Engineer: The only tryptophan in our target, the FAD assembly factor SdhE from Pseudovibrio, sits on a helix at the site facing our nanobody binder.

The target is: MMDQSAQREDQNKNNAMDNRRKRIIFRCHHRGMKEMDIMLGGYVEKHIAQMDDGELDELEVFLQHHDQDLFSWFIGTKPVPDEANTELFQKILNYYKDKTET

The starting binder is: QVQLQESGGGLVQAGGSLKLSCTASGLTRKLNGMGWFRQIARKKREFVASILILFDHTNYLDSVKGRFIISRDDAKNTLYLQMNSLKPEDTAVYYCAAAYGISGPGREEGYDYWGQGTQVTVSS

Computed backbone of the complex, before any changes:
């Protein structure tokens, strides 16, 4: 009897976007605020394939913030509270500081 | 290095209109944050209007909403400020500001490049 199921699952995980990442991408594009759809959707499309599980955990917590708060923090109309001023927040902010050419 | 050059300032009667221009040169990549600030009578510079080009998102100082209109011409790398129904209290030096990233209204530190300013004087 051939047992290839473990190998196929590993190859599928390596060759295809898993369901967790696909769901996060969908949530980022369908937040309901145009600016945040563009900003978060663009970021995850570029970066999510390279994120490890710990980074995905942080991202999922980050996505629980309300869009009006996130946008206000990103564009600087409100100060970022300490609990939201994470490494991930700064990475997203800096990505759009560098991204404007593409 | 990005350089911003304003034009269109001058003397105008109260109730009149002016259109300011700000042309960007020296770009190595697309600007995203652009805006107008003004300095009244030796006060700190204050935010007037901004645009975040990625989102087509505009914002205005409350006292100029409905009178001032920010716009752009991407082919000319030029930002505009149409100023209508001008009042003597709009008299100021107007500055163009820009950043490659997303800079928020009211925050000078979010803009990396600044013009030299253009004088707008509104007479009674």
């Amino acid at each position: 009897m051939m047992d290839q199921s473990a190998q196929r699952e590993d190859q599928n995980k390596n060759n295809a976007m898993d369901n967790r990442r696909k769901r996060i991408i969908f949530r980022c594009h369908h937040r309901g605020m145009k600016e945040m759809d563009i900003m978060l959707g663009g970021y995850v499309e570029k970066h999510i394939a390279q994120m490890d599980d710990g980074e995905l955990d942080e991202l999922e917590v980050f996505l629980q913030h309300h869009d009006q708060d996130l946008f206000s923090w990103f564009i600087g109309t409100k100060p970022v509270p300490d609990e939201a001023n994470t490494e991930l927040f700064q990475k997203i902010l800096n990505y759009y500081k560098d991204k404007t050419e593409t | 290095q990005v350089q911003l050059q304003e034009s269109g300032g001058g003397l105008v009667q109260a109730g009149g209109s002016l259109k300011l221009s700000c042309t960007a040169s020296g770009l190595t990549r697309k600007l995203n944050g652009m805006g107008w600030f003004r300095q009244i009578a030796r006060k700190k510079r204050e935010f007037v209007a901004s645009i975040l080009i990625l989102f087509d998102h505009t914002n205005y100082l409350d006292s100029v909403k409905g009178r001032f209109i920010i716009s752009r011409d991407d082919a000319k790398n030029t930002l505009y400020l149409q100023m209508n129904s001008l009042k003597p209290e709009d008299t100021a030096v107007y500055y163009c500001a820009a950043a490659y990233g997303i800079s928020g209204p009211g925050r000078e530190e979010g803009y990396d490049y600044w013009g030299q300013g253009t004088q707008v004087t509104v007479s009674s």

Numbering runs sequentially along each chain, not by an antibody scheme. How are binder mutations judged?

Analyst: Each step is compared with the baseline, the best design so far. Structures and outcomes alike come from computation, not from an assay.

Engineer: Quick check on Thr28 to Lys, Gly106 to Thr and Glu108 to Ala: gain, loss, or wash?

Analyst: A predicted wash, so the baseline stays. Position 28 in CDR1 and the two in CDR3 make no steady target contact before or after. Binder Tyr100 loses its backbone hydrogen bond to target Thr100 at no evident cost.

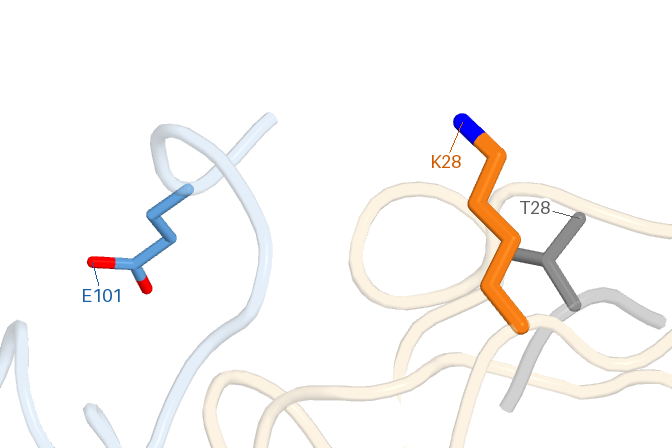
Thr28 to Lys is shown near target Glu101, with the old side chain gray, the new one orange and the target blue. Here and below, any dashes link polar atoms that lie close in one sampled model; the text counts only contacts that most of the models share.

Engineer: Do Gly101 to Asn, Gly104 to Leu and Arg107 to Ala make the binder stick better?

Analyst: No, predicted binding is far worse, with no reliable pose. In the baseline's CDR3, Gly101 only grazes the target, while Gly104 and Arg107 hydrogen-bond to the backbone of target Ile75 and Gly76, respectively. Removing the arginine while replacing two flexible glycines may unsettle the loop.

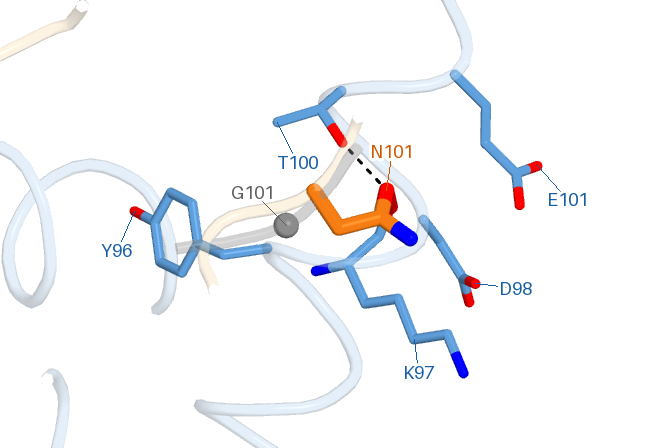
Gly101 to Asn appears beside target Tyr96, Lys97 and Thr100.

Engineer: Tell me what Ile102 to Leu and Ser103 to Arg do to affinity.

Analyst: They leave predicted affinity about unchanged and are not kept. In CDR3, Leu102 retains isoleucine's contact with target Tyr96 but loses Met39. Arg103 skims target Ile75, as serine does, and also Lys97, gaining no real grip.

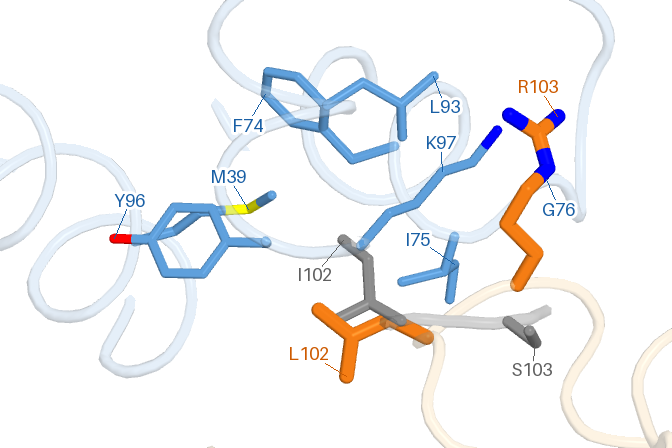
Ile102 to Leu and Ser103 to Arg appear with target Met39, Ile75 and Tyr96.

Engineer: After Thr28 to His and Phe55 to Tyr, does it bind more or less avidly?

Analyst: Far less avidly, the prediction says, and the pose is uncertain. Binder Thr28 has no lasting contact, but Phe55 in CDR2 nestles against target Glu35, Ile38, Met39 and Phe71. Burying a hydroxyl in that mostly oily patch is the likelier problem, though the mutations are not separated.

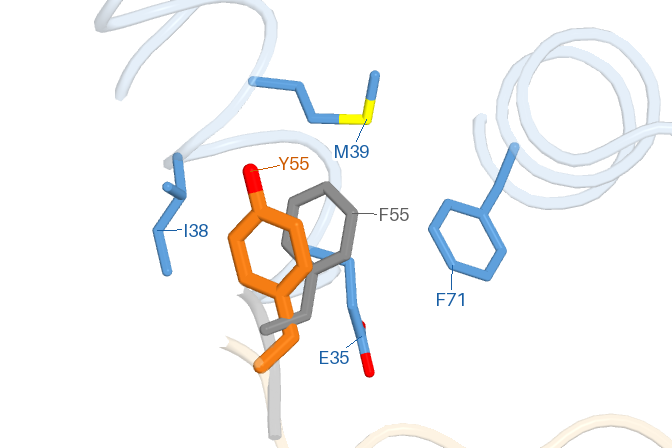
Phe55 to Tyr is shown among target Glu35, Ile38, Met39 and Phe71.

Engineer: Should Tyr100 to Phe and Ser103 to Thr go into affinity maturation?

Analyst: Optional; modelled binding seems unaffected, and the baseline stays. Phe100 lacks tyrosine's backbone bond to target Thr100, and position 103 still only brushes target Ile75. Binder Arg107 gains hydrogen bonds to the backbone of target Trp73 and Phe74, perhaps offsetting contacts lost by binder Asn32, Leu52 and Gly104.

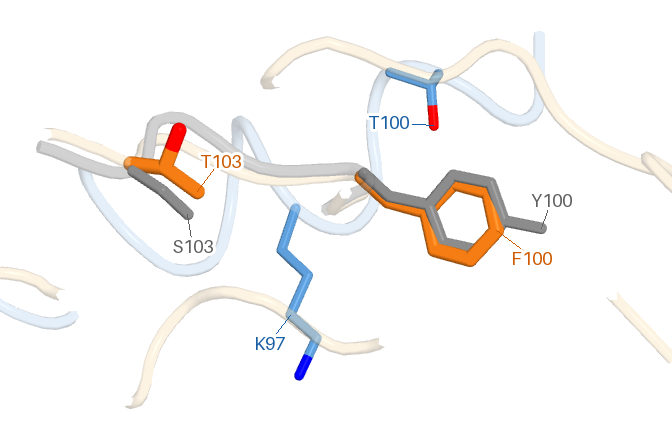
Tyr100 to Phe and Ser103 to Thr appear with target Lys97 and Thr100.

Engineer: Phe55 to Trp with Ile102 to Met: gain, loss, or wash?

Analyst: A large predicted loss, without a dependable pose. Both original residues lean on target Met39, and Ile102 also meets target Tyr96. Tryptophan may be too bulky, or methionine too flexible; staying hydrophobic is apparently not enough.

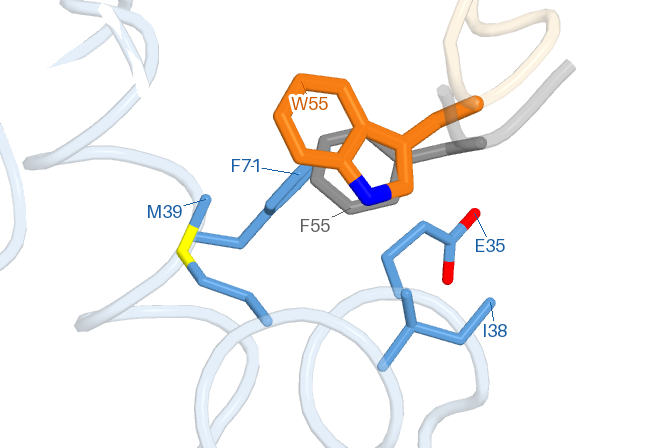
Phe55 to Trp is drawn with target Ile38, Met39 and Phe71.

Engineer: Would Ser103 to Ile and Arg107 to Phe make it stick better?

Analyst: No, computed binding is worse, and the binder cannot be placed reliably. Its Ser103 has little contact to lose, but phenylalanine cannot reproduce arginine's side-chain hydrogen bond to the backbone of target Gly76, which may contribute.

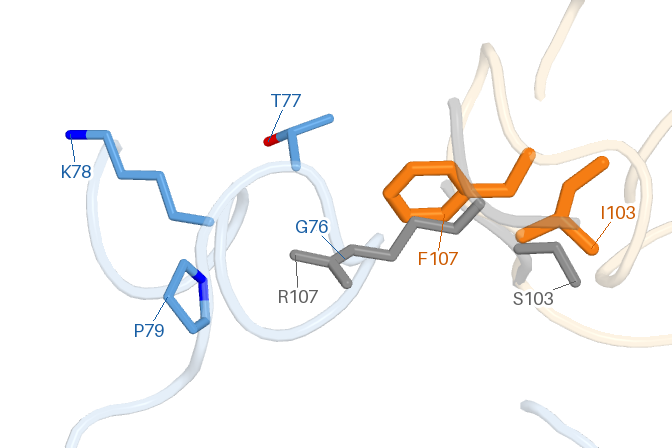
Arg107 to Phe and Ser103 to Ile appear near target Gly76 through Pro79.

Engineer: What do Leu52 to Ile, Ser103 to Arg and Gly104 to Phe do to affinity?

Analyst: They raise predicted affinity, and all three enter the baseline. Where serine only brushes the surface, Arg103 hydrogen-bonds to the backbone of target Trp73 and Phe74 and lies against Ile75 and Leu93. Arginine suits the exposed carbonyls at a helix end. Phe104 keeps glycine's backbone bond to target Ile75 and adds packing on Gly76, while CDR2 position 52 still touches target Ile75. Binder Asn32 loses its packing, and Tyr100 and Arg107 lose hydrogen bonds. Since Arg103 brings no gain in its earlier pairing, its new neighbors may help position it.

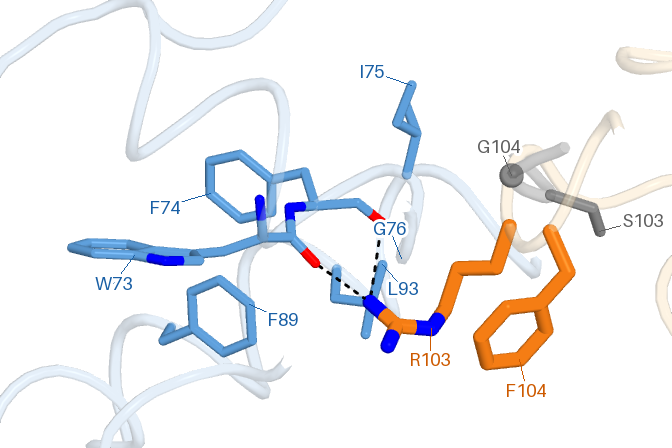
Ser103 to Arg and Gly104 to Phe appear with target Trp73, Phe74, Ile75, Gly76 and Leu93.

Engineer: After Ala99 to Gly and Gly106 to Thr, is binding more or less avid?

Analyst: More avid, by prediction, so both carry forward. Neither CDR3 position holds the target before or after, so contacts do not explain the gain. Moving a glycine might change the shapes the loop prefers.

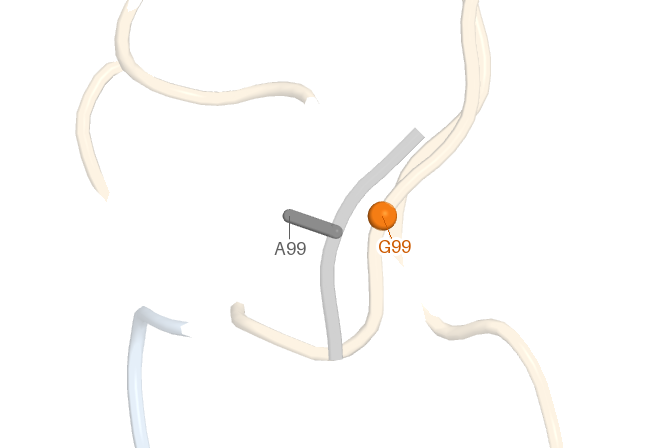
Ala99 to Gly is shown with no target residue close enough to draw.

Engineer: Do His57 to Leu and Ile102 to Leu belong in the maturation round?

Analyst: Yes; they boost modelled binding and join the baseline. In CDR2, Leu57 gives up histidine's hydrogen bond and packing with target Glu35 but stays against Phe71. Leu102 touches target Met39 and Tyr96, where isoleucine now reaches only Met39. Better hydrophobic fit may outweigh the lost bond, though neither mutation earns the credit alone.

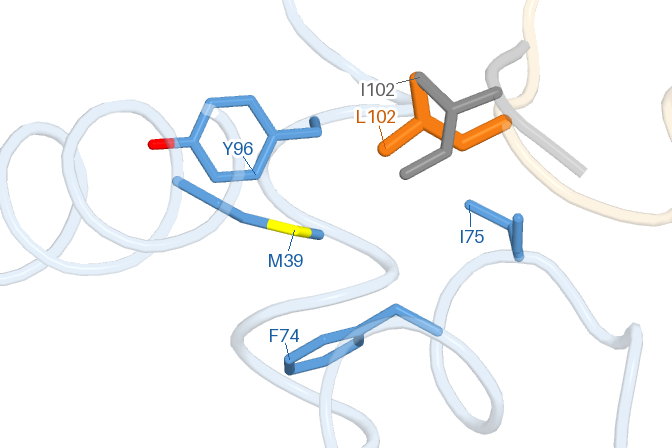
Ile102 to Leu is shown among target Met39, Phe74, Ile75 and Tyr96.

Engineer: Asn32 to Ser, Phe55 to Met and Arg103 to Lys: gain, loss, or wash?

Analyst: A large computed loss, with no trustworthy pose. Asn32 in CDR1 only grazes target Tyr96, so suspicion falls on the others. Methionine lacks the flat ring that meets target Phe71, and lysine may not bridge the target's backbone carbonyls as arginine does.

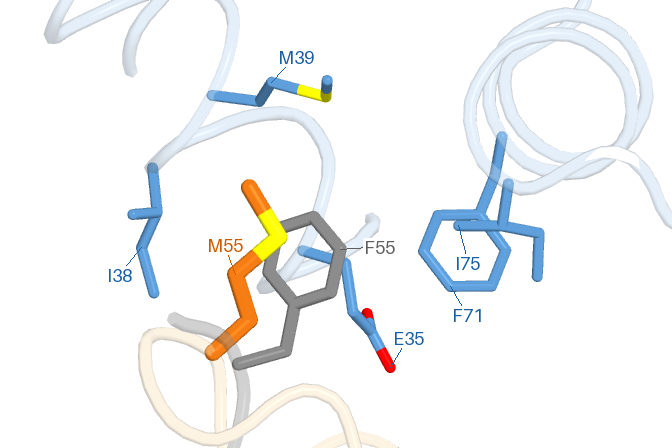
Phe55 to Met appears with target Ile38, Met39 and Phe71.

Engineer: Does the binder stick better with Leu27 to Met and Arg103 to His?

Analyst: No, it is predicted to bind worse. CDR1 position 27 has no steady contact either way. His103 keeps the bond to target Phe74 and rests on Ile75 and Gly76, but loses Trp73 and Leu93, probably for lack of arginine's reach.

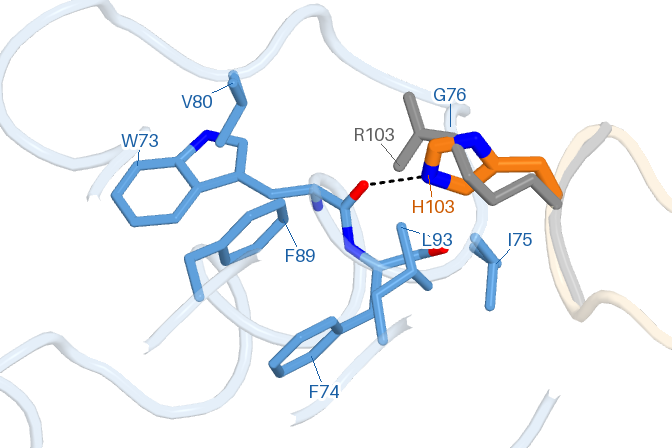
Arg103 to His is drawn with target Trp73, Phe74, Ile75 and Leu93.

Engineer: Tell me how Phe55 to Gln and Arg103 to Tyr affect affinity.

Analyst: They lower predicted affinity sharply and leave the pose unresolved. Glutamine would put a polar amide against target Ile38 and Met39, while tyrosine lacks arginine's forked hydrogen-bonding tip. Either could be responsible.

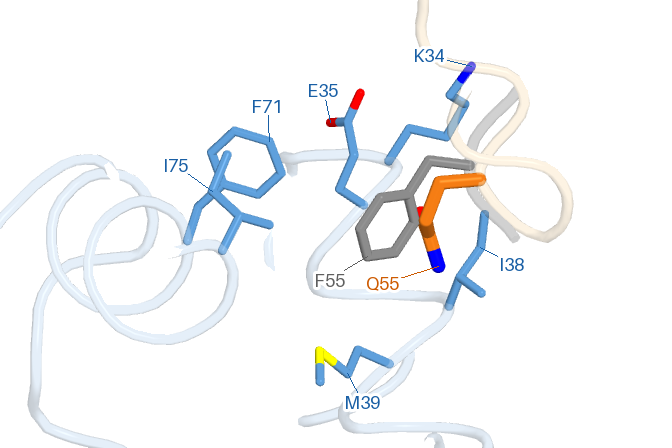
Phe55 to Gln is laid onto the earlier design's pose, beside target Ile38, Met39 and Phe71.

Engineer: After Leu54 to Val and Leu102 to Val, does it bind more or less avidly?

Analyst: Far less avidly, as modelled. Leu54 in CDR2 presses on target Ile38 and Tyr96, whereas valine scarcely reaches Ile38. Val102 trades target Met39 and Tyr96 for Phe74. Both shorter side chains let go of that tyrosine, suggesting that length matters here.

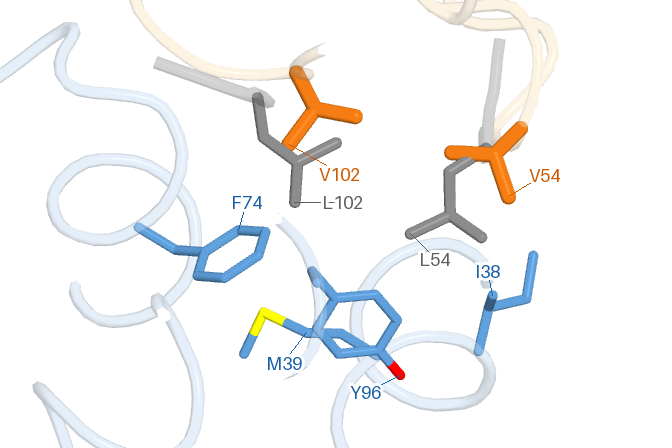
Leu102 to Val and Leu54 to Val appear with target Ile38, Met39, Phe74 and Tyr96.

Engineer: Should Leu54 to Lys, Tyr100 to Glu and Gly101 to Ala go forward?

Analyst: No; they badly undermine predicted binding, and no clear pose emerges. Binder Tyr100 and Gly101 touch the target only lightly, around its Lys97. A charge replacing Leu54 against target Ile38 and Tyr96 is a plausible cause, but is not isolated.

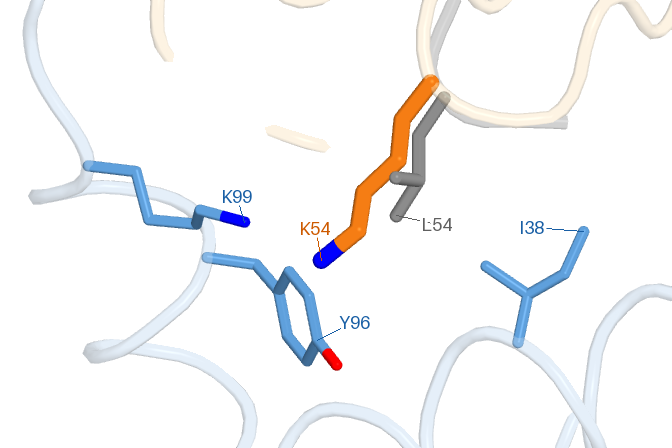
Leu54 to Lys is laid onto the earlier design's pose, near target Ile38, Tyr96 and Lys99.

Engineer: Gain, loss, or wash for Leu54 to Met, Arg103 to Asp and Pro105 to His?

Analyst: A large predicted loss, with the placement in doubt. Aspartate is short and cannot donate arginine's hydrogen bonds to the target backbone. The other mutations may also disturb Leu54's packing and Pro105's contact with target Ile75.

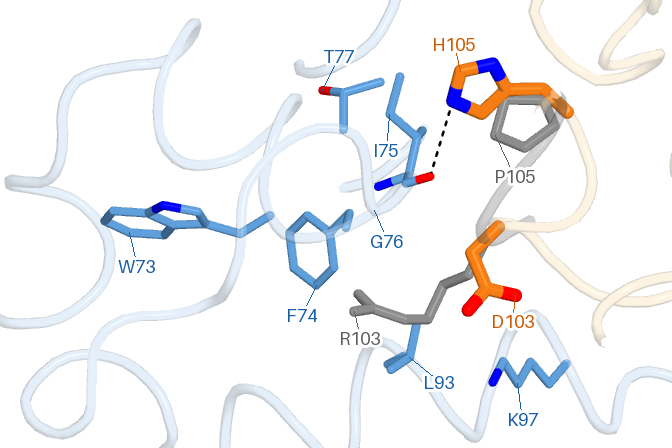
Arg103 to Asp and Pro105 to His appear with target Trp73, Phe74 and Ile75.

Engineer: Do Asn32 to His, Ile52 to Leu and Pro105 to Glu help it stick?

Analyst: No, computed binding is far worse, with no convincing pose. Binder Asn32 and Ile52 make only glancing contact, and leucine at 52 is tolerated in the starting design. Swapping a rigid proline for a charge beside target Ile75 may be the trouble.

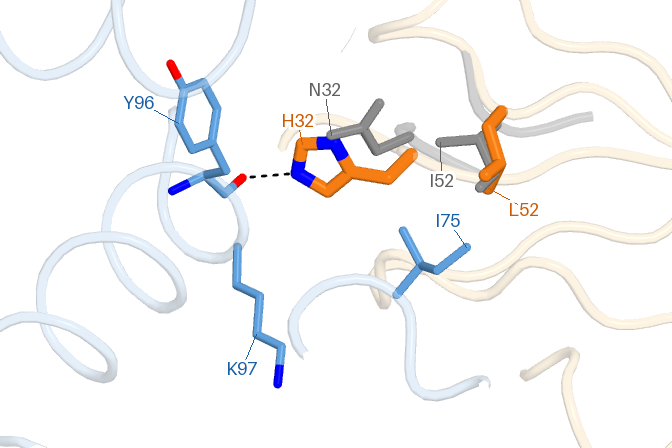
Asn32 to His and Ile52 to Leu appear with target Ile75, Tyr96 and Lys97.

Engineer: What happens to affinity with Gly33 to Asn and Gly101 to Gln?

Analyst: Predicted affinity rises, and both are kept. Gln101 lies against target Lys97, which glycine hardly reaches. Position 33 has no steady contact either way, yet its CDR1 neighbors engage: Arg29 meets target Asp98, and Lys30 bonds backbone to backbone with target Lys99, despite their like charges. Binder Pro105 leaves target Ile75. The loops may be settling differently, through either mutation.

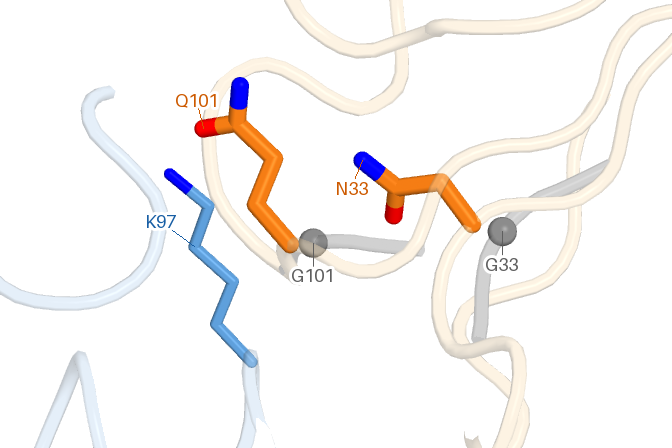
Gly101 to Gln and Gly33 to Asn are shown with target Lys97.

Engineer: Which design comes out best overall?

Analyst: That one, with a confidently modelled interface and far better predicted binding than the start. It carries Asn33, Ile52, Leu57, Gly99, Gln101, Leu102, Arg103, Phe104 and Thr106.

Its sequence is: QVQLQESGGGLVQAGGSLKLSCTASGLTRKLNNMGWFRQIARKKREFVASIIILFDLTNYLDSVKGRFIISRDDAKNTLYLQMNSLKPEDTAVYYCAAGYQLRFPTREEGYDYWGQGTQVTVSS

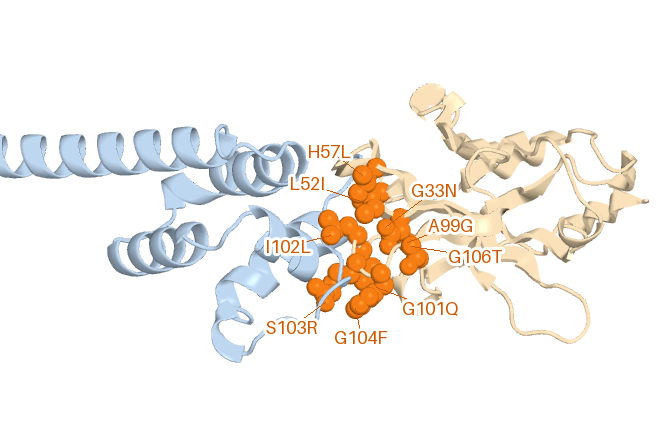
The whole final complex shows the target pale blue, the binder pale orange and the side chains that differ from the start as orange spheres.

Engineer: So what does this target want from a binder?

Analyst: The predictions favor a closely fitted hydrophobic center: binder Phe55 against target Ile38, Met39 and Phe71, with leucines at 54, 57 and 102 extending the cover to target Phe74, Ile75 and Tyr96. Beside it, they favor hydrogen bonds to the target's backbone, from binder Arg103 to Trp73 and Phe74, and from the main chain of binder Phe104 to Ile75. Long polar side chains suit the rim, where binder Gln101 meets target Lys97 and binder Arg29 ends up in a salt bridge with target Asp98.

They disfavor replacing Phe55 or Arg103, even with close relatives, shortening the leucines at 54 and 102, and putting charge at 54 or 105. Those mutations all come with others, so each warning is an inference, best supported at 55 and 103.